# Interface changes in a nanobody designed against a DUF222 protein

The target is a DUF222 domain-containing protein from *Nocardia mangyaensis*.

Target sequence: MLRSAPEQHAATVAGQLRLGSGFATAERPDIIERLSSLDNALAAFLSDAVELELSMKDRDRPGQATTLQCWLTGWPRLVSTSSHQALTASLVEVRDDLRRQLDDVKSRNAPQRNRQTL

Starting nanobody, numbered sequentially along the chain: QVQLVESGGALVQPGGSLRLSCAASGFTDRYALRRWYRQAPGKEREWVAGMNLFRGRKSYEDSVKGRFTISRDDARNTVYLQMNSLKPEDTAVYYCNVLGEEEYWGQGTQVTVSS

Backbone model:
Amino acid sequence: MLRSAPEQHAATVAGQLRLGSGFATAERPDIIERLSSLDNALAAFLSDAVELELSMKDRDRPGQATTLQCWLTGWPRLVSTSSHQALTASLVEVRDDLRRQLDDVKSRNAPQRNRQTL
Amino acid sequence: QVQLVESGGALVQPGGSLRLSCAASGFTDRYALRRWYRQAPGKEREWVAGMNLFRGRKSYEDSVKGRFTISRDDARNTVYLQMNSLKPEDTAVYYCNVLGEEEYWGQGTQVTVSS
Repeated sequence: MLRSAPEQHAATVAGQLRLGSGFATAERPDIIERLSSLDNALAAFLSDAVELELSMKDRDRPGQATTLQCWLTGWPRLVSTSSHQALTASLVEVRDDLRRQLDDVKSRNAPQRNRQTL
Repeated sequence: QVQLVESGGALVQPGGSLRLSCAASGFTDRYALRRWYRQAPGKEREWVAGMNLFRGRKSYEDSVKGRFTISRDDARNTVYLQMNSLKPEDTAVYYCNVLGEEEYWGQGTQVTVSS
């Protein structure tokens, strides 16, 4: 399977996301929608190489923290966190920060010719 | 492994100031939250302040806003809590915390504000 466009083997938020503590199952569709722009960054990876988890500590209390984690086969776990009290803002922040980390992974994983050799 | 070492706790008079330090080792993740908590005798541990190192956003519990300031020294991987206008109700063990890939806690440093 080639990694060139979103196909059933390419990683997507909908395919990879688990909700951890702090979220109800019924929220999953809305959360997928708000994170869906990550699909562009995930398209370079196969679905069996990516796991996503979103969790939240102390929801609706002082010190609320949202964490979006990403396991990529062969890489240290990527993590993004947010202290926003508003759910929408916290999801946007962790989404954008994870996208930046995924872009960094792709830059380092580029063929060595693109990075001076290979 | 991540290790967190707090320092700077002391006995001070009301109206005084202290600066707490939290040095982290084995950890360089700029996307983690660096946080301060405190626990007074007989009470639950409560969040005091936090900082997202990547965004630089700082946040504070309402009772400390305007009196406490969180800051950082990236070269030393250290986060500070500057505490001004201290009150007896600020008396607690202060813990630093990192929330990222995992959650880590320091051992705590005692702050006592005696009236």

All structures and effects on binding described here are computed predictions, not measurements.

## CDR2 and CDR3 against the target's strands

Round 1 makes the change Asn52→Ser in CDR2, and the variant ranks far lower than the starting design. Asn52 hydrogen-bonds to the backbone of target Thr81, whereas with serine the model finds no reliable binding pose. Serine is also polar, but it may be too short to reach that backbone.

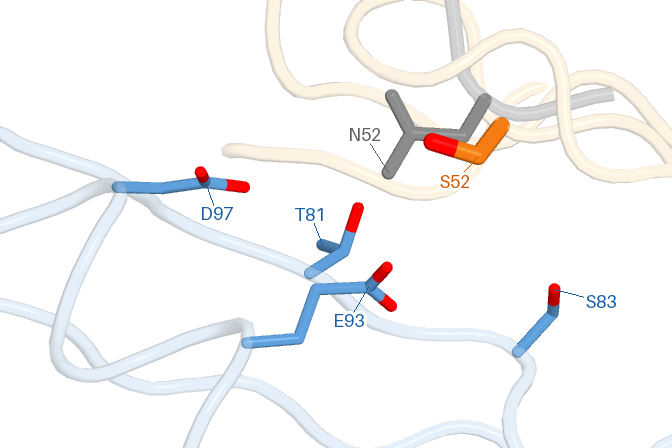
Asn52→Ser near target Thr81, Ser83, Glu93 and Asp97, with the old side chain gray, the new one orange and target residues blue. Here and below, any dashes link polar atoms that lie close in one sampled model; some don't hold up in repeat predictions, and the text doesn't count them.

In round 2, Glu101→Pro in CDR3 ranks far lower. Glu101 lies against target Arg77 and hydrogen-bonds to it through the binder's backbone. The variant cannot be placed with confidence, possibly because the proline ring restricts the shapes the loop can adopt.

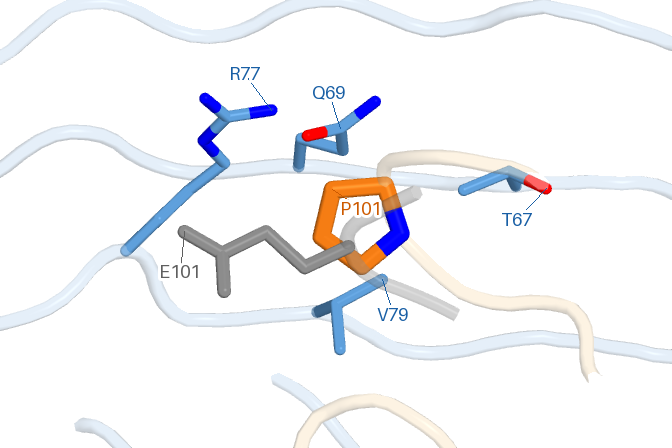
Glu101→Pro laid onto the parent's pose, with target Thr67, Gln69, Arg77 and Val79.

Round 3 tries Glu101→Ala, which ranks higher and becomes the parent sequence. Alanine still rests on target Arg77 but lacks the hydrogen bond, so losing that bond is unlikely to explain the proline result by itself. A small side chain seems sufficient here, although the contacts do not show why it is preferred.

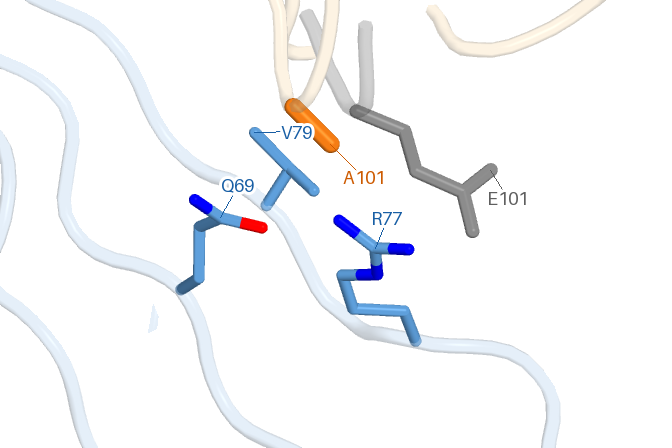
Glu101→Ala with target Gln69, Arg77 and Val79.

With Gly100→Leu in CDR3, round 4 leaves the ranking about the same, and the change is not kept. Glycine only grazes target Thr67, Val79 and Thr81, while leucine settles against Val79. Binder Arg55 also gains a hydrogen bond to the backbone of target Glu93. Leucine is a natural hydrophobic partner for valine, yet the added contact brings no net predicted benefit.

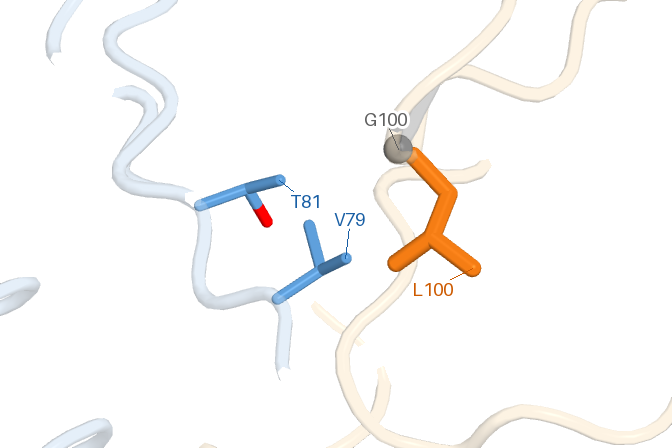
Gly100→Leu with target Val79 and Thr81.

## CDR1 and CDR2 between strand and helix

Round 5 introduces Tyr31→Gln in CDR1, making the nanobody far less likely to bind, by the model. Tyr31 links two parts of the target: its backbone hydrogen-bonds with strand residue Thr81, and it lies against helix residues Asp97 and Gln101. Glutamine contacts target Val79 instead, and the binding pose moves. A broad aromatic ring probably steadies this arrangement in a way that a flexible amide cannot.

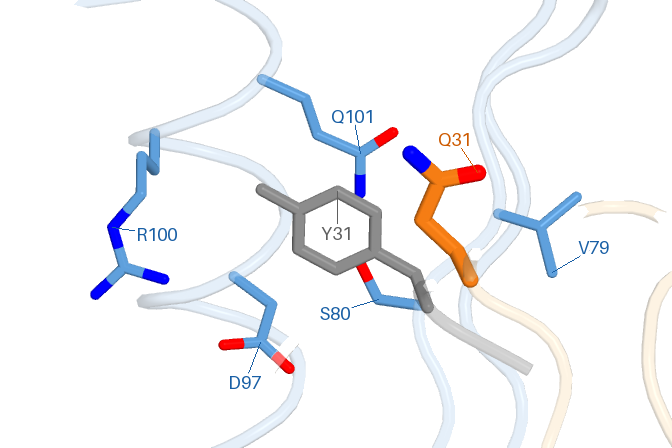
Tyr31→Gln with target Val79, Ser80, Asp97, Arg100 and Gln101.

Asp29→Asn, also in CDR1, ranks higher in round 6 and joins Ala101 in the parent sequence. Both residues make only glancing contact with target Val79, so direct contacts do not explain the gain. The change removes a negative charge while preserving size, which might help a loop that approaches the acidic target residue Asp97.

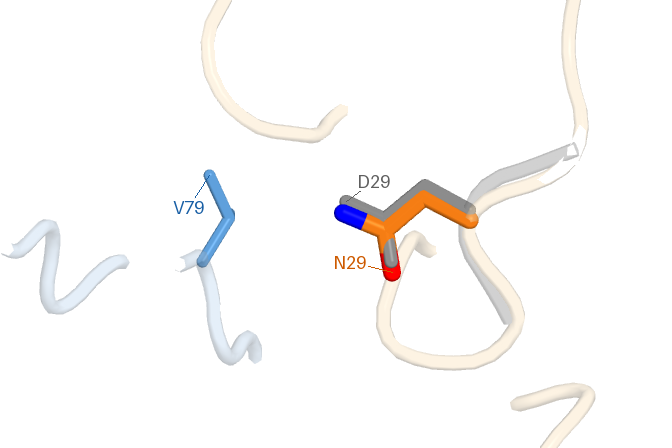
Asp29→Asn with target Val79.

In round 7, the CDR2 change Arg57→Leu ranks lower. Binder Arg57 leans on target His84 and forms a salt bridge with target Glu93. Leucine keeps neither interaction and scarcely reaches Glu93, suggesting that both length and positive charge are useful here.

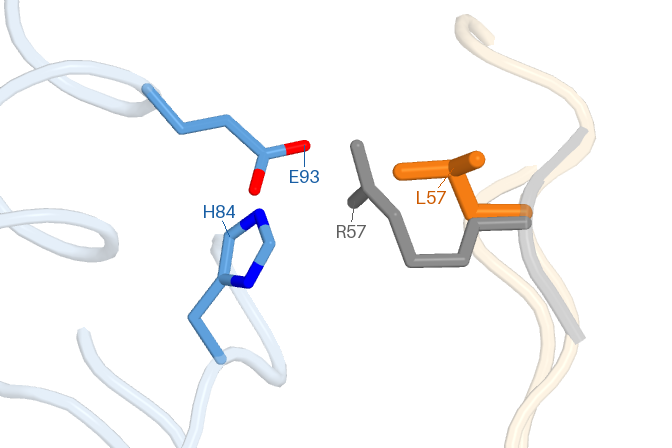
Arg57→Leu with target His84 and Glu93.

Round 8 combines Asn52→Lys with Gly100→Leu, and the pair ranks about level with the parent sequence, which is retained. Lys52 preserves the hydrogen bond to the backbone of target Thr81, lies along target Thr81 and Glu93, and adds salt bridges to Glu93 and Asp97. Leu100 again meets target Val79. However, binder Tyr31 loses its backbone pairing with target Thr81, binder Leu33 loses its backbone hydrogen bond to the same residue, and binder Arg55 no longer rests on target Glu93. These gains and losses may offset each other.

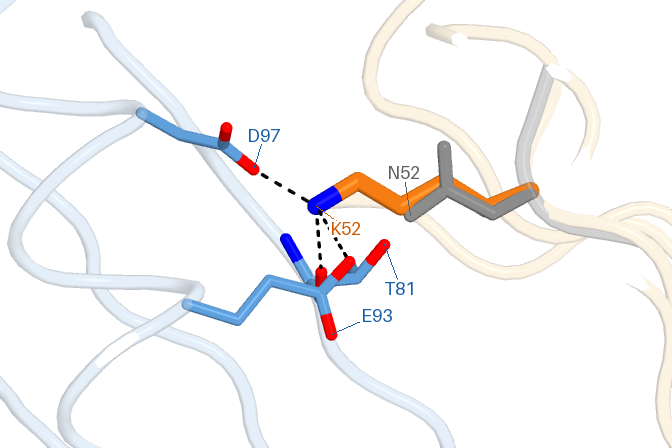
Asn52→Lys with target Thr81, Glu93 and Asp97.

The ranking is essentially unchanged by Phe54→Tyr in round 9, so CDR2 keeps phenylalanine. Either ring sits against Asp97 and Arg100 on the target helix. Tyrosine adds a hydrogen bond to Arg100, and binder Arg55 no longer lies close to that like charge. Both effects look favorable, but a new hydrogen bond may gain little when it replaces bonds to water.

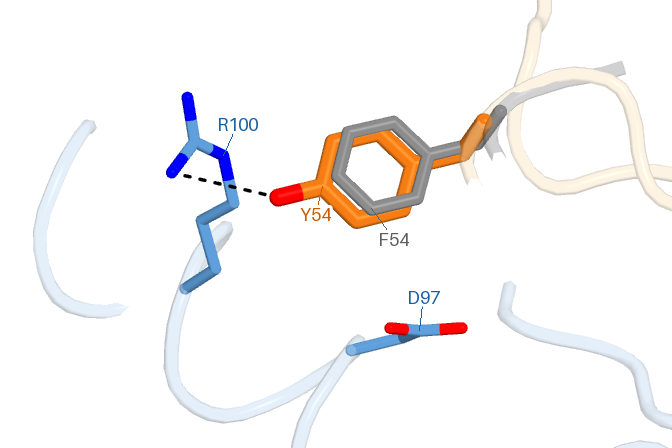
Phe54→Tyr with target Asp97 and Arg100.

## Around target Thr81 and Lys57

Round 10 places Ala32→His in CDR1, and the variant ranks far lower. Ala32 only brushes target Thr81, yet histidine leaves the model without a dependable complex. The position lies between binder Tyr31 and Leu33, whose backbones both bond to Thr81, so a bulky ring could disturb a closely fitted segment.

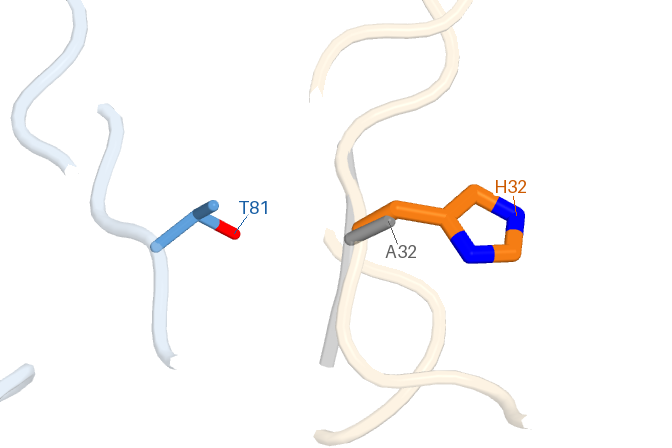
Ala32→His with target Thr81.

Round 11 returns to Gly100→Leu alone, now with Asn29 present, and it ranks about the same as the parent sequence. Leucine again turns glycine's faint contact with target Val79 into firm packing. Meanwhile, binder Tyr31 and Leu33 lose backbone hydrogen bonds to target Thr81, and binder Arg55 loses its salt bridge to target Glu93. The larger residue appears to trade one interaction for others, and glycine stays.

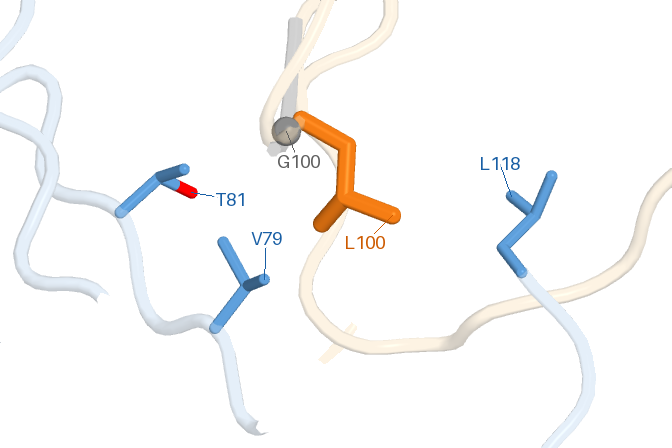
Gly100→Leu with target Val79, Thr81 and Leu118.

By the model, Leu33→His in round 12 makes binding far less likely. This CDR1 leucine fits against target Thr81 and Ser83 while its backbone bonds to Thr81. The histidine variant has no well-defined pose, perhaps because a flat, polar ring cannot reproduce the fit of a branched hydrocarbon.

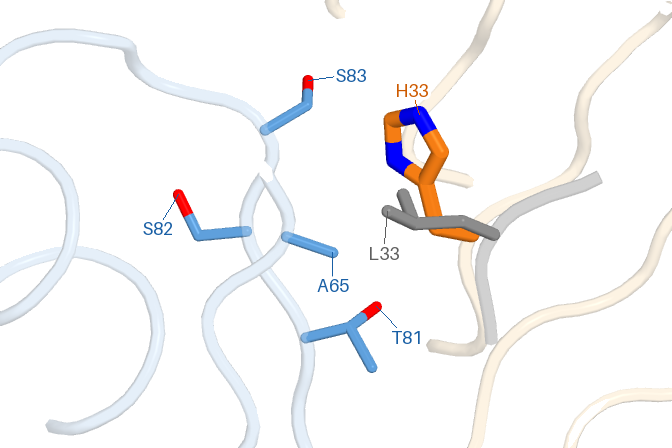
Leu33→His with target Ala65, Thr81, Ser82 and Ser83.

In round 13, Glu103→Tyr in CDR3 ranks far lower. Glu103 lies against target Lys57 and forms a salt bridge with it. Tyrosine offers a large surface but no negative charge, and no convincing complex emerges, which suggests that the charge pair helps to position the nanobody.

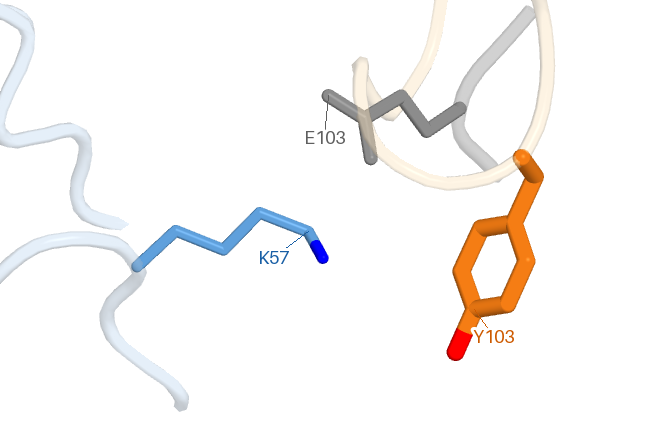
Glu103→Tyr laid onto the parent's pose, with target Lys57.

Round 14 pairs Asn29→Met with Ala32→Arg in CDR1, and the result ranks far lower. Asn29 and Ala32 are only lightly in contact with target Val79 and Thr81, respectively, but the variant cannot be reliably positioned. Crowding at binder position 32 would agree with the earlier histidine result there, although the effects of the two changes cannot be separated.

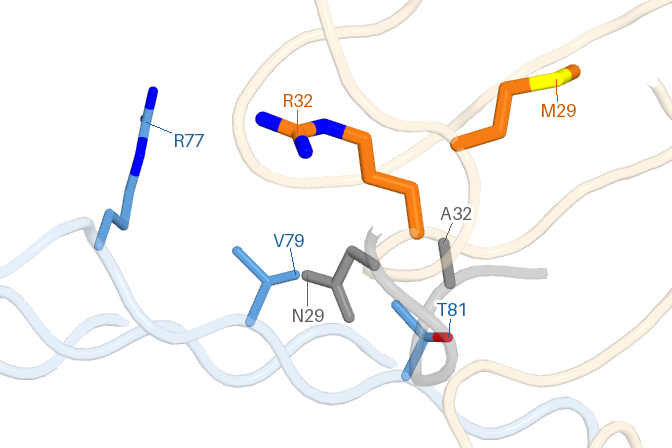
Asn29→Met and Ala32→Arg with target Arg77, Val79 and Thr81.

Tyr31→Phe ranks lower in round 15. Phenylalanine keeps the backbone pairing with target Thr81 and the packing against target Asp97 and Gln101. Other hydrogen bonds to Thr81, from the backbones of binder residues 31 and 33, disappear. Set beside the larger drop with glutamine, this suggests that the ring does much of the work and the hydroxyl helps to seat the loop.

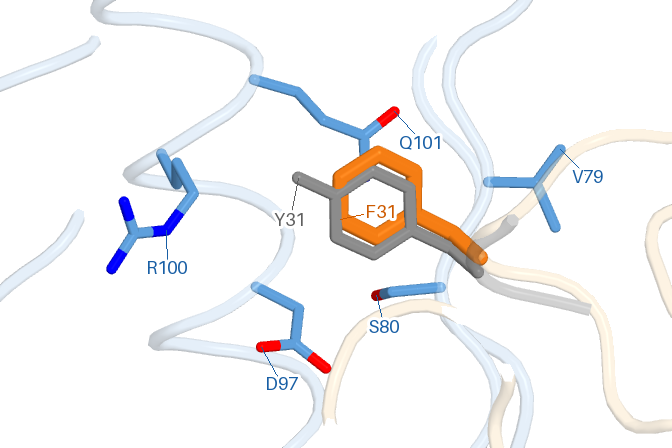
Tyr31→Phe with target Val79, Ser80, Asp97, Arg100 and Gln101.

Round 16 tests Leu33→Thr, which ranks far below the parent sequence. Leucine's fit against target Thr81 and Ser83 gives way to an uncertain pose. Threonine is shorter and more polar, and together with histidine it points to a need for leucine's shape and nonpolar character, even opposite polar target residues.

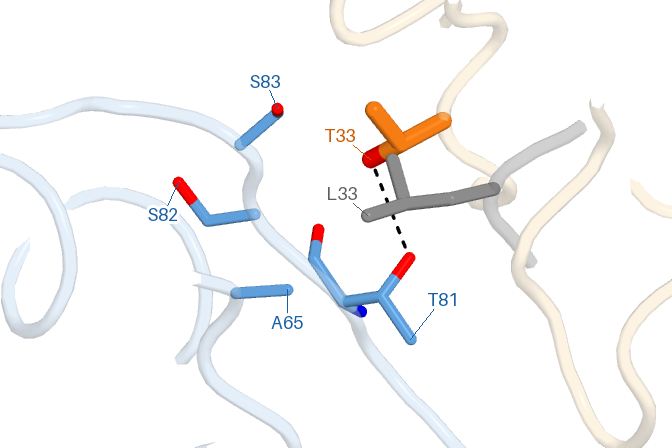
Leu33→Thr with target Ala65, Thr81, Ser82 and Ser83.

## The CDR2 and CDR3 sides of the interface

In round 17, Ser59→Leu in CDR2 leaves the nanobody far less likely to bind, by the model. Serine makes only marginal contact with target Ser83, and the leucine variant yields no trustworthy pose. The contacts leave the cause open, though there may be too little room for a larger, hydrophobic side chain.

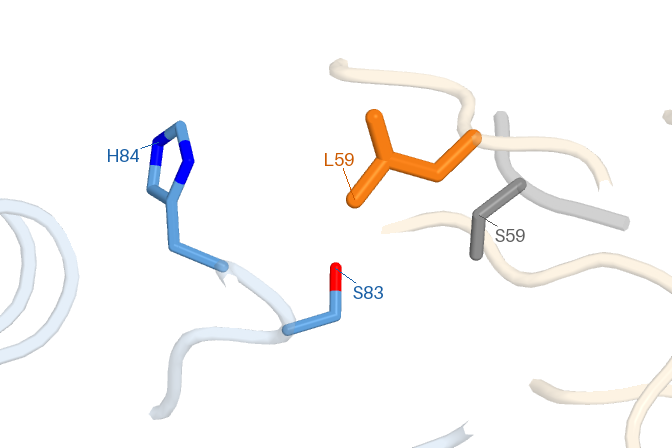
Ser59→Leu with target Ser83 and His84.

Round 18 makes the CDR3 change Glu103→Lys, and the variant ranks far lower. The salt-bridge partner of target Lys57 is replaced by a like charge, and the model cannot settle on a complex. Repulsion may contribute, but neutral tyrosine also ranks far lower, so loss of the acidic group is the simpler shared explanation.

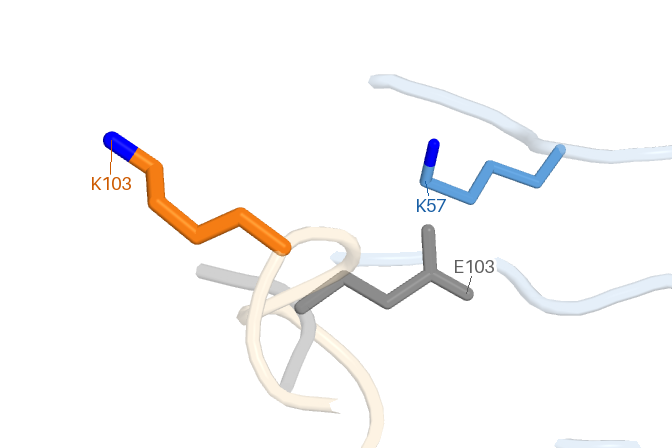
Glu103→Lys laid onto the parent's pose, with target Lys57.

Round 19 combines Asn52→Lys and Lys58→Thr in CDR2; the pair ranks higher, and both changes are kept. Like asparagine, Lys52 bonds to the backbone of target Thr81. It also hydrogen-bonds to target Ser80, lies against target Glu93, and forms salt bridges with Glu93 and Asp97. Binder position 58 has no persistent target contact before or after.

Elsewhere, binder Tyr31, Leu99 and Ala101 gain packing against target Ser80, Thr81 and Val79, respectively. Binder Tyr31 and Leu33 lose hydrogen bonds from their backbones to Thr81, though Tyr31 keeps its backbone-to-backbone pairing, and binder Arg55 stops resting on Glu93. Lysine's match to the acidic helix face is a plausible source of the gain. However, neither change is tested alone, and Lys52 gives no advantage alongside Leu100, so the credit belongs to the pair.

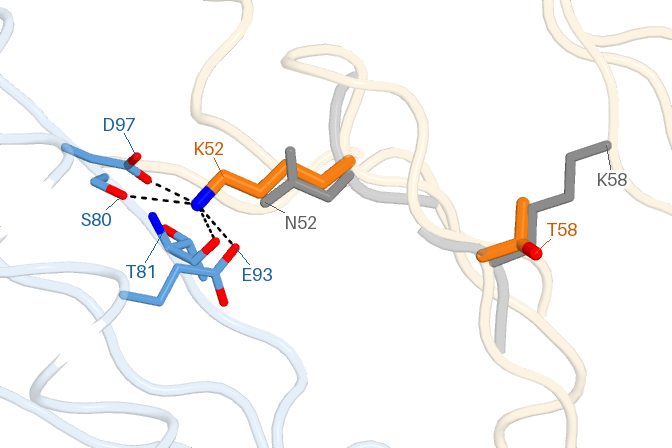
Asn52→Lys and Lys58→Thr with target Ser80, Thr81, Glu93 and Asp97.

## The interface as a whole

The best design carries Asp29→Asn, Asn52→Lys, Lys58→Thr and Glu101→Ala. It ranks far higher than the starting nanobody, and its interface is predicted with confidence.

Final sequence: QVQLVESGGALVQPGGSLRLSCAASGFTNRYALRRWYRQAPGKEREWVAGMKLFRGRTSYEDSVKGRFTISRDDARNTVYLQMNSLKPEDTAVYYCNVLGAEEYWGQGTQVTVSS

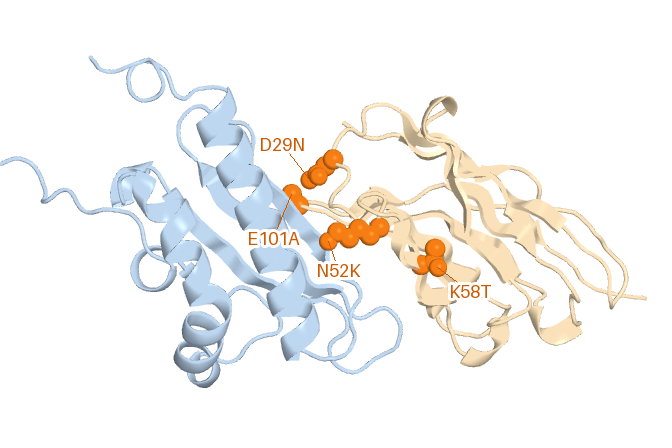
The whole final complex, with the target pale blue, the binder pale orange and side chains that differ from the start as orange spheres.

Along the target strand around Thr81, the predictions favor a closely fitted CDR1: tyrosine at position 31 to link strand and helix, a small residue at 32, and leucine at 33. Opposite target Glu93 and Asp97, they favor long, positively charged CDR2 side chains, namely Arg57 and, in company with Thr58, Lys52. Either phenylalanine or tyrosine at binder position 54 suits target Arg100.

In CDR3, the predictions favor an acidic residue at 103 facing target Lys57, and alanine at 101 beside target Arg77 and Val79. In CDR1, Asn29 is preferred to aspartate despite its slight contact. Binder Leu99 lies against target Lys57 and Thr81, and binder Arg35 and Trp47 meet the target loop at Pro62 and Gly63, but no alternatives are tested at these positions.

The changes to avoid, by the model, are removing the charge at binder positions 57 or 103, losing the ring at 31, placing polar residues at 33, shortening 52 to serine and introducing proline at 101. Sparse contact is also a poor guide to where a larger side chain will help: added bulk brings no predicted gain at binder position 100 and is strongly disfavored at 32 and 59.